# Fitting a helical minibinder to a DUF5615 domain

The site on this DUF5615 domain-containing protein poses a mixed chemical problem. A short helix and the loop after it present histidine, threonine, asparagine, proline and valine, flanked by arginines from the loop and a nearby strand. A binder has to cover the nonpolar patches while accommodating the polar and charged groups between them.

Target sequence: MTPRVILDENVSLRVADRLRALGYDVLAIVQHPARGMNDTAVFELVNDGPGVLITRDAHFTNPVRFPVDKTAGIIYLTHGNLRSLDEVRLVEQFLTAHPPETFKGRLVSLSPSGARIR

Starting minibinder, 94 residues: HEQKPLDEREADRILRRAWRDVEGASAREVKRLFKRLVRELGPFLPEDEYRDMLITYRRFKKMKLSDAEARRKFRQLLENYEGLFARLGAAARQ

The two are predicted to dock like this:
């Protein structure tokens, strides 16, 4: 029922650790045997599950290249120079308030100033 | 692709025009707007971003979209290009 959470290369592994402690099935791309996957390959992985992608890469917000509707959702972290602990808090707080079924197939822009579910 | 020096005012002018022109546009008109956007903004982009823009345009052109769907997707792309040029401008000033 709960989708796999996939973290791209630029999301702190502290996020992975925290989400696993909360019971999520997490795949961090930096820990994947085929690390260095291009954006297309990452998206295919997210789309196949379907999974939730958490990313700092704005390219994943492209609605033509990366349609969200068949994913379990894409969370785009729009913060600048956030420390890893603050990144962890941001993601944990969002997922606690918004279980994955509430944003399935949707793009979320997430920053310390708020969340926008598109 | 040979990148032109960034002109933030010109990029902003091009993006503002695209925002105006998308209002009420048919899907066919939106595809023409995107073609124009590639032509006018593309020269300012680094090679990897330019190639991404071309791939996006080529896929958009082949999509069968309602007028509303085309406008919605194009507006999201405009937001993305605004963000991209803001980041490029900030990097150039450092």

All structures and effects on binding here are a model's predictions, plausible perhaps, but never measured. The binder meets the site with its third and fourth helices. Each step mutates the running best, which is initially the starting design.

## Step 1: E79Q/R87V

On the binder's fourth helix, E79 forms salt bridges with target R116 and R118, while R87 grazes target A58. The predicted verdict on E79Q/R87V is strongly destabilizing for binding. No reliable pose emerges, and the pair is dropped. Neutralizing the arginines' partner is a plausible cause, though R87V may contribute.

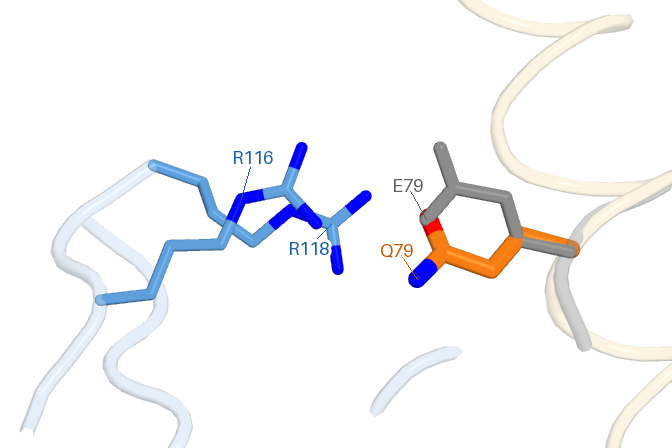
E79Q laid onto the earlier design's pose near target R116 and R118, with the old side chain gray, the new one orange and target residues blue. The close-ups each come from a single predicted structure, whose polar contacts are dashed; only those that persist from model to model count as bonds in the text.

## Step 2: E79H/R87K

The same binder positions now take histidine in place of the salt-bridging glutamate and lysine in place of the peripheral arginine. Predicted binding is far down against the running best. H79 hydrogen-bonds to and lies against target R118, and K87 brushes target R56, A58 and Y76. A mostly neutral imidazole probably cannot replace a carboxylate here, but the two effects are not separated. Neither is kept.

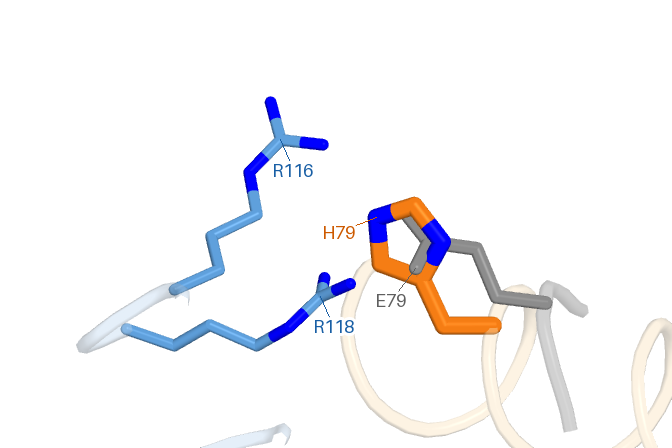
E79H beside target R116 and R118.

## Step 3: E49D

Binder E49, on the third helix, hydrogen-bonds to target H59. The E49D variant is predicted to bind much worse, and is discarded. Aspartate keeps that hydrogen bond, but binder K73 and Q76 lose theirs to the target's P63 backbone and R118. The shorter side chain may pull the binder out of register.

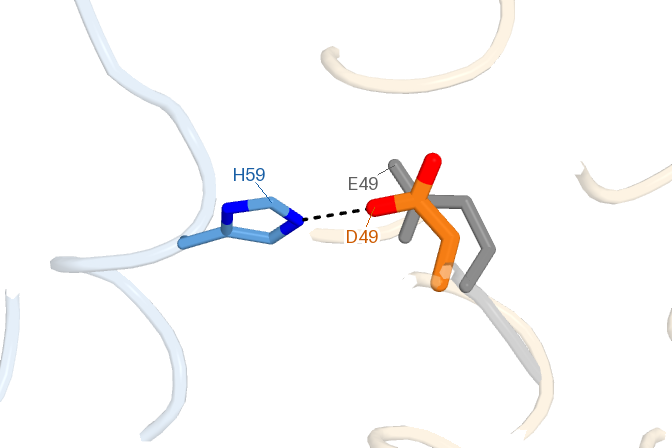
E49D beside target H59.

## Step 4: E49I/M63L/K73S

Besides E49, the partner of target H59, this changes binder M63, a loop residue grazing target V64, and K73, which rests on target P63 and hydrogen-bonds to its backbone. With all three in place, the modelled target is engaged far worse than by the running best. There is no trustworthy pose, and the set is dropped. Two hydrogen-bonding side chains change together, so blame cannot be assigned.

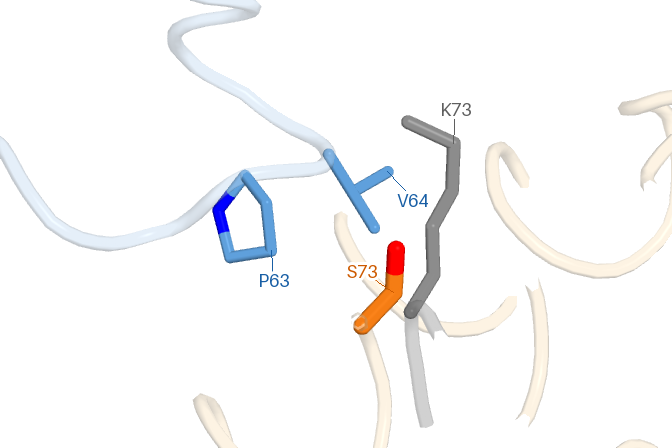
K73S near target P63 and V64.

## Step 5: I55V/R87Q

Binder I55 and R87 make only glancing contacts, with target R65 and A58 respectively. Placed in the running best, I55V/R87Q shifts predicted binding unfavorably. V55 has no persistent contact, Q87 hydrogen-bonds to the backbone of target R56, and binder K73 and Q76 again lose their hydrogen bonds. Other contacts form, so the cause is unclear. The starting design stays.

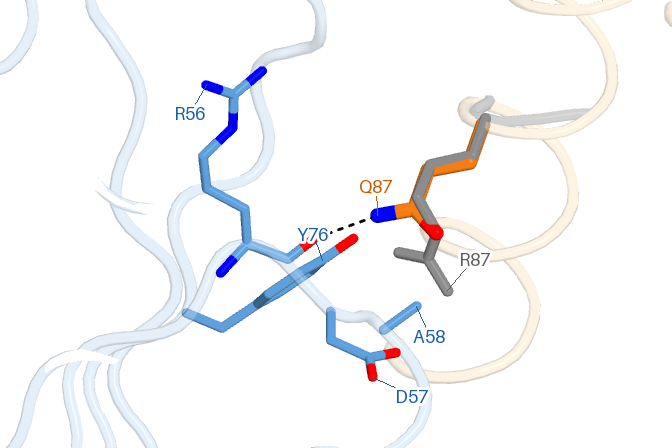
R87Q, with the old binder laid onto the new pose, near target R56, D57, A58 and Y76.

## Step 6: I55L/R59K/K73I

Binder I55 grazes target R65, binder R59 puts its positive charge near that same arginine, and K73 holds target P63. With I55L/R59K/K73I, predicted binding goes up, and this becomes the running best. L55 has no steady contact yet, K59 lies against target V64, and I73 lightly touches target P63 and V64. Trading an arginine's close approach to R65 for nonpolar contact may help, though no mutation is isolated. The K73 hydrogen bond appears dispensable in this combination.

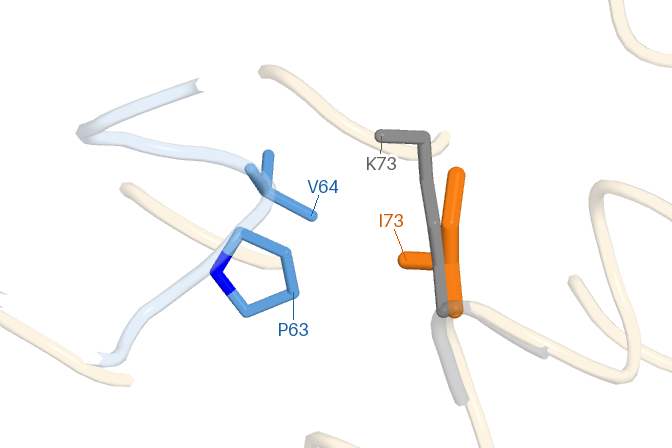
K73I near target P63 and V64.

## Step 7: D52Y/K59P/E79Q

Binder D52 pairs with target R65, K59 covers target V64, and E79 pairs with target R116 and R118. The computed verdict on this triple is severely destabilizing for binding. No credible pose is found, and it is set aside. Both salt-bridging acids are removed and a proline enters the third helix, any of which could be costly.

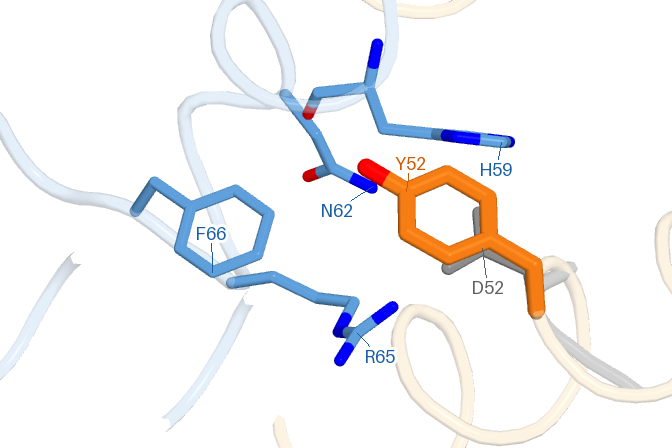
D52Y laid onto the earlier design's pose near target H59, N62, R65 and F66.

## Step 8: E49R

Arginine replaces the binder glutamate that hydrogen-bonds to target H59. Predicted binding is down against the running best, so E49 stays. R49 only skims target D57 and H59, while binder D52 picks up a hydrogen bond to the histidine. Taken with E49D, this suggests that both glutamate's reach and its carboxylate matter.

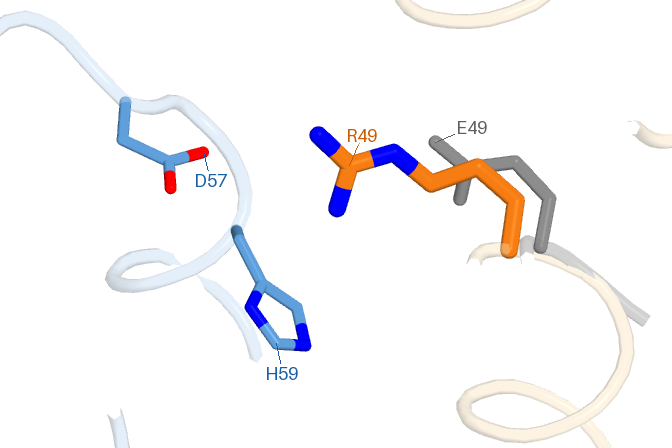
E49R near target D57 and H59.

## Step 9: E79L

This time binder E79, between target R116 and R118, changes alone. The leucine variant is expected to bind far worse and is not kept. L79 scarcely reaches R118, and binder Q76 and N80 lose hydrogen bonds to target R118 and the T61 backbone. This single mutation gives the cleanest evidence that the arginine pair needs a negative charge.

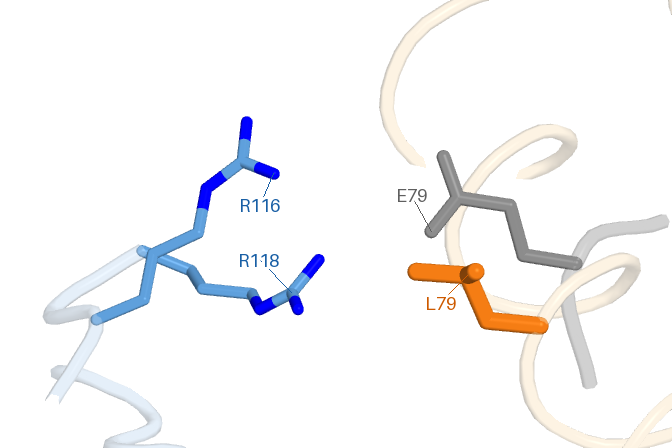
E79L beside target R116 and R118.

## Step 10: D52Y

Binder D52, salt-bridged to target R65, now becomes tyrosine by itself. In the model, the target is engaged worse than by the running best. Y52 hydrogen-bonds to the backbone of target H59 and lies against H59, N62 and R65. That broader contact apparently does not repay the lost ion pair, and aspartate stays.

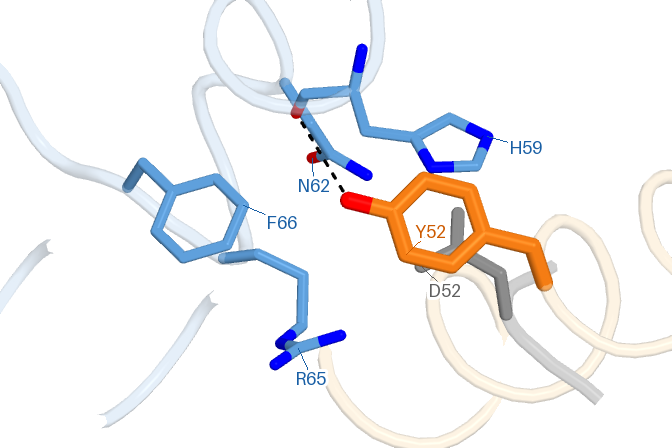
D52Y among target H59, N62, R65 and F66.

## Step 11: N80F

Binder N80, on the fourth helix, hydrogen-bonds to the side chain and backbone of target T61. N80F shifts predicted binding favorably and joins the running best. The ring settles against target H59, T61 and N62, and binder L77 gains contact with target V64, although binder Q76 loses its hydrogen bond to R118. Burying this surface probably yields more than the asparagine's hydrogen bonds, which must compete with water.

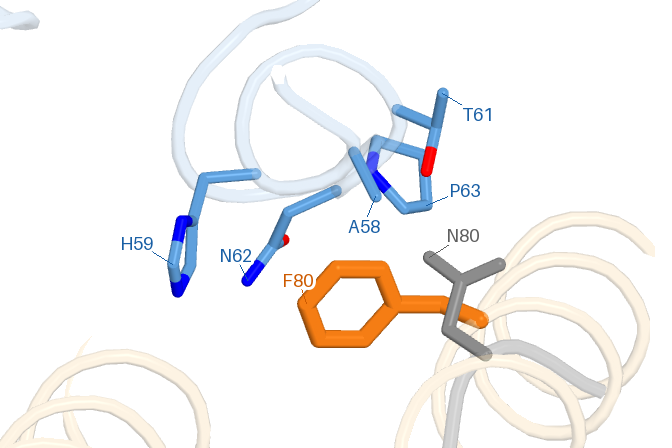
N80F among target A58, H59, T61, N62 and P63.

## Step 12: F34M/Q76E

Binder F34, on the second helix, has no lasting target contact, while Q76 rests on target P63. With F34M/Q76E, computed binding goes up, and both are carried forward. M34 stays clear of the target, and E76 now lies against R118 as well as P63. An extra acid near that arginine is a reasonable explanation, but no salt bridge appears, and M34 could act through the fold.

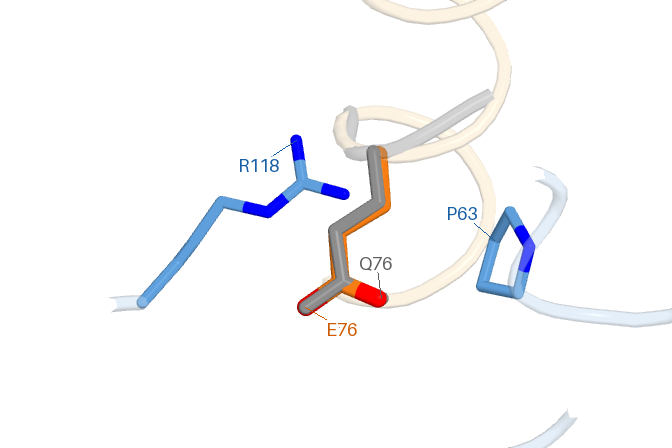
Q76E beside target P63 and R118.

## Step 13: F60I/M63A/E79K

Binder F60 packs against target V64, M63 grazes it, and E79 holds the arginine pair. The predicted verdict is heavily destabilizing for binding, and nothing is kept. I60 still meets V64, but A63 and K79 make no steady contact, and binder E76 and F80 slip off target R118 and H59. Charge reversal is the likeliest culprit given E79L, though the smaller side chains may add to it.

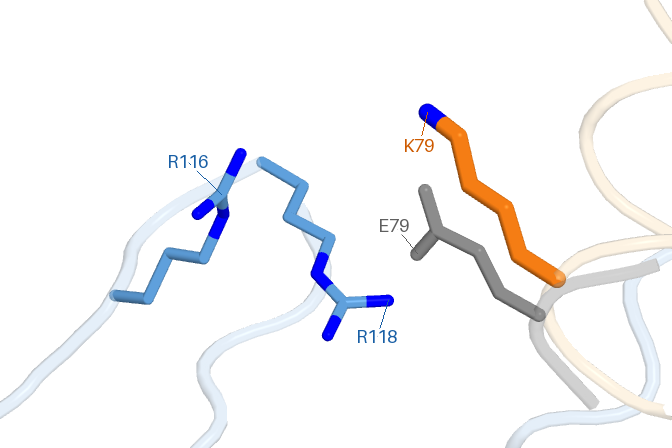
E79K near target R116 and R118.

## Step 14: L55Y/F80Q

In the running best, binder L55 now leans on target R65, and F80 covers target H59 and N62. With L55Y/F80Q, modelled binding is down, so both are dropped. Y55 keeps the R65 contact, whereas Q80 retains N62 but loses H59. That fits a preference for phenylalanine over an amide at binder position 80, without clearing the tyrosine.

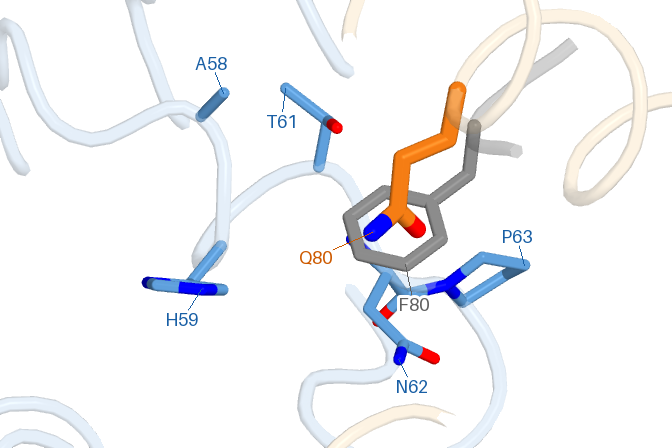
F80Q among target A58, H59, T61, N62 and P63.

## Step 15: L55Q/T56Y/F80Y

Binder T56 hydrogen-bonds to target N62 and touches V64; L55 and F80 lie against target R65 and H59/N62 respectively. The L55Q/T56Y/F80Y variant is predicted to bind much worse. It has no dependable pose and is abandoned. Tyrosine may be too large for the threonine's place, and the hydroxyl added to F80 cannot be judged separately.

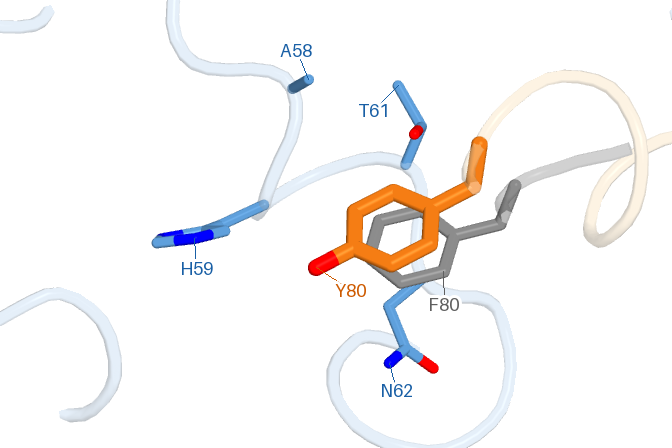
F80Y near target A58, H59, T61 and N62.

## Step 16: L55D/T56Q

These binder neighbors face the target loop, L55 at R65 and T56 at N62 and V64. With L55D/T56Q in place, predicted engagement is far worse than for the running best, which is retained. Again no pose is convincing. Crowding at binder position 56 would fit both this and the previous step, but each also makes position 55 polar.

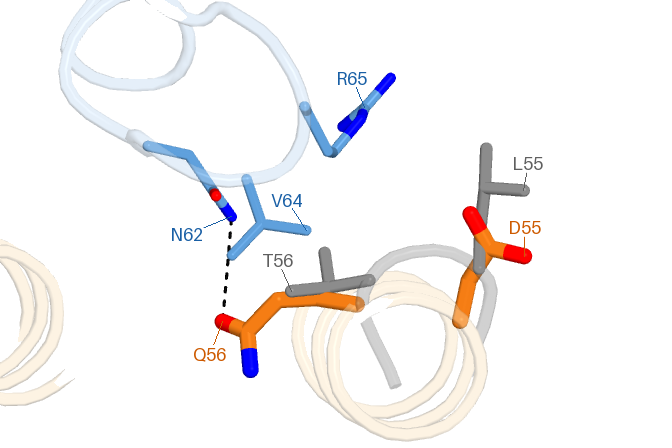
T56Q and L55D near target N62, V64 and R65.

## Step 17: K59E

Binder K59 lies along target V64 and R65. K59E leaves predicted binding about where it was, and lysine stays. E59 only brushes V64 and forms no salt bridge with R65. Either charge matters little here, or friendlier electrostatics offsets the lost packing.

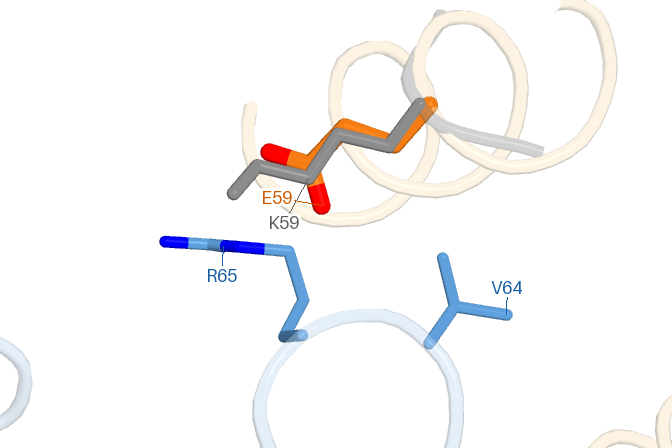
K59E near target V64 and R65.

## The resulting design

The overall best comes from step 12 and carries F34M/I55L/R59K/K73I/Q76E/N80F. Its interface is confidently modelled, and it is predicted to bind far better than the starting design.

Final sequence: HEQKPLDEREADRILRRAWRDVEGASAREVKRLMKRLVRELGPFLPEDEYRDMLLTYRKFKKMKLSDAEARRIFRELLEFYEGLFARLGAAARQ

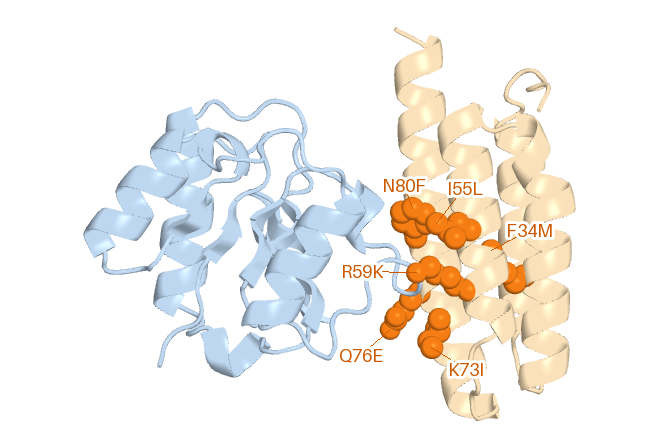
The final complex, with the target pale blue, the binder pale orange and side chains that differ from the start as orange spheres.

## What this target wants

The predictions favor acids around a packed center. Binder E79 should face target R116 and R118, D52 should pair with target R65, and E49 should reach target H59. Between them, phenylalanine at binder position 80 covers target H59 and N62, while binder F60 and L77 cover the target's P63 and V64 patch.

With less certainty, since they were only changed alongside other residues, the models favor a compact hydrogen-bonding threonine at binder position 56, leucine at 55 and glutamate at 76. Binder position 59 tolerates lysine or glutamate.

The predictions argue against removing or reversing the charge of binder E79, shortening or reversing E49, and trading the D52 salt bridge for aromatic bulk. Larger side chains at binder position 56 and proline in the third helix are also suspect.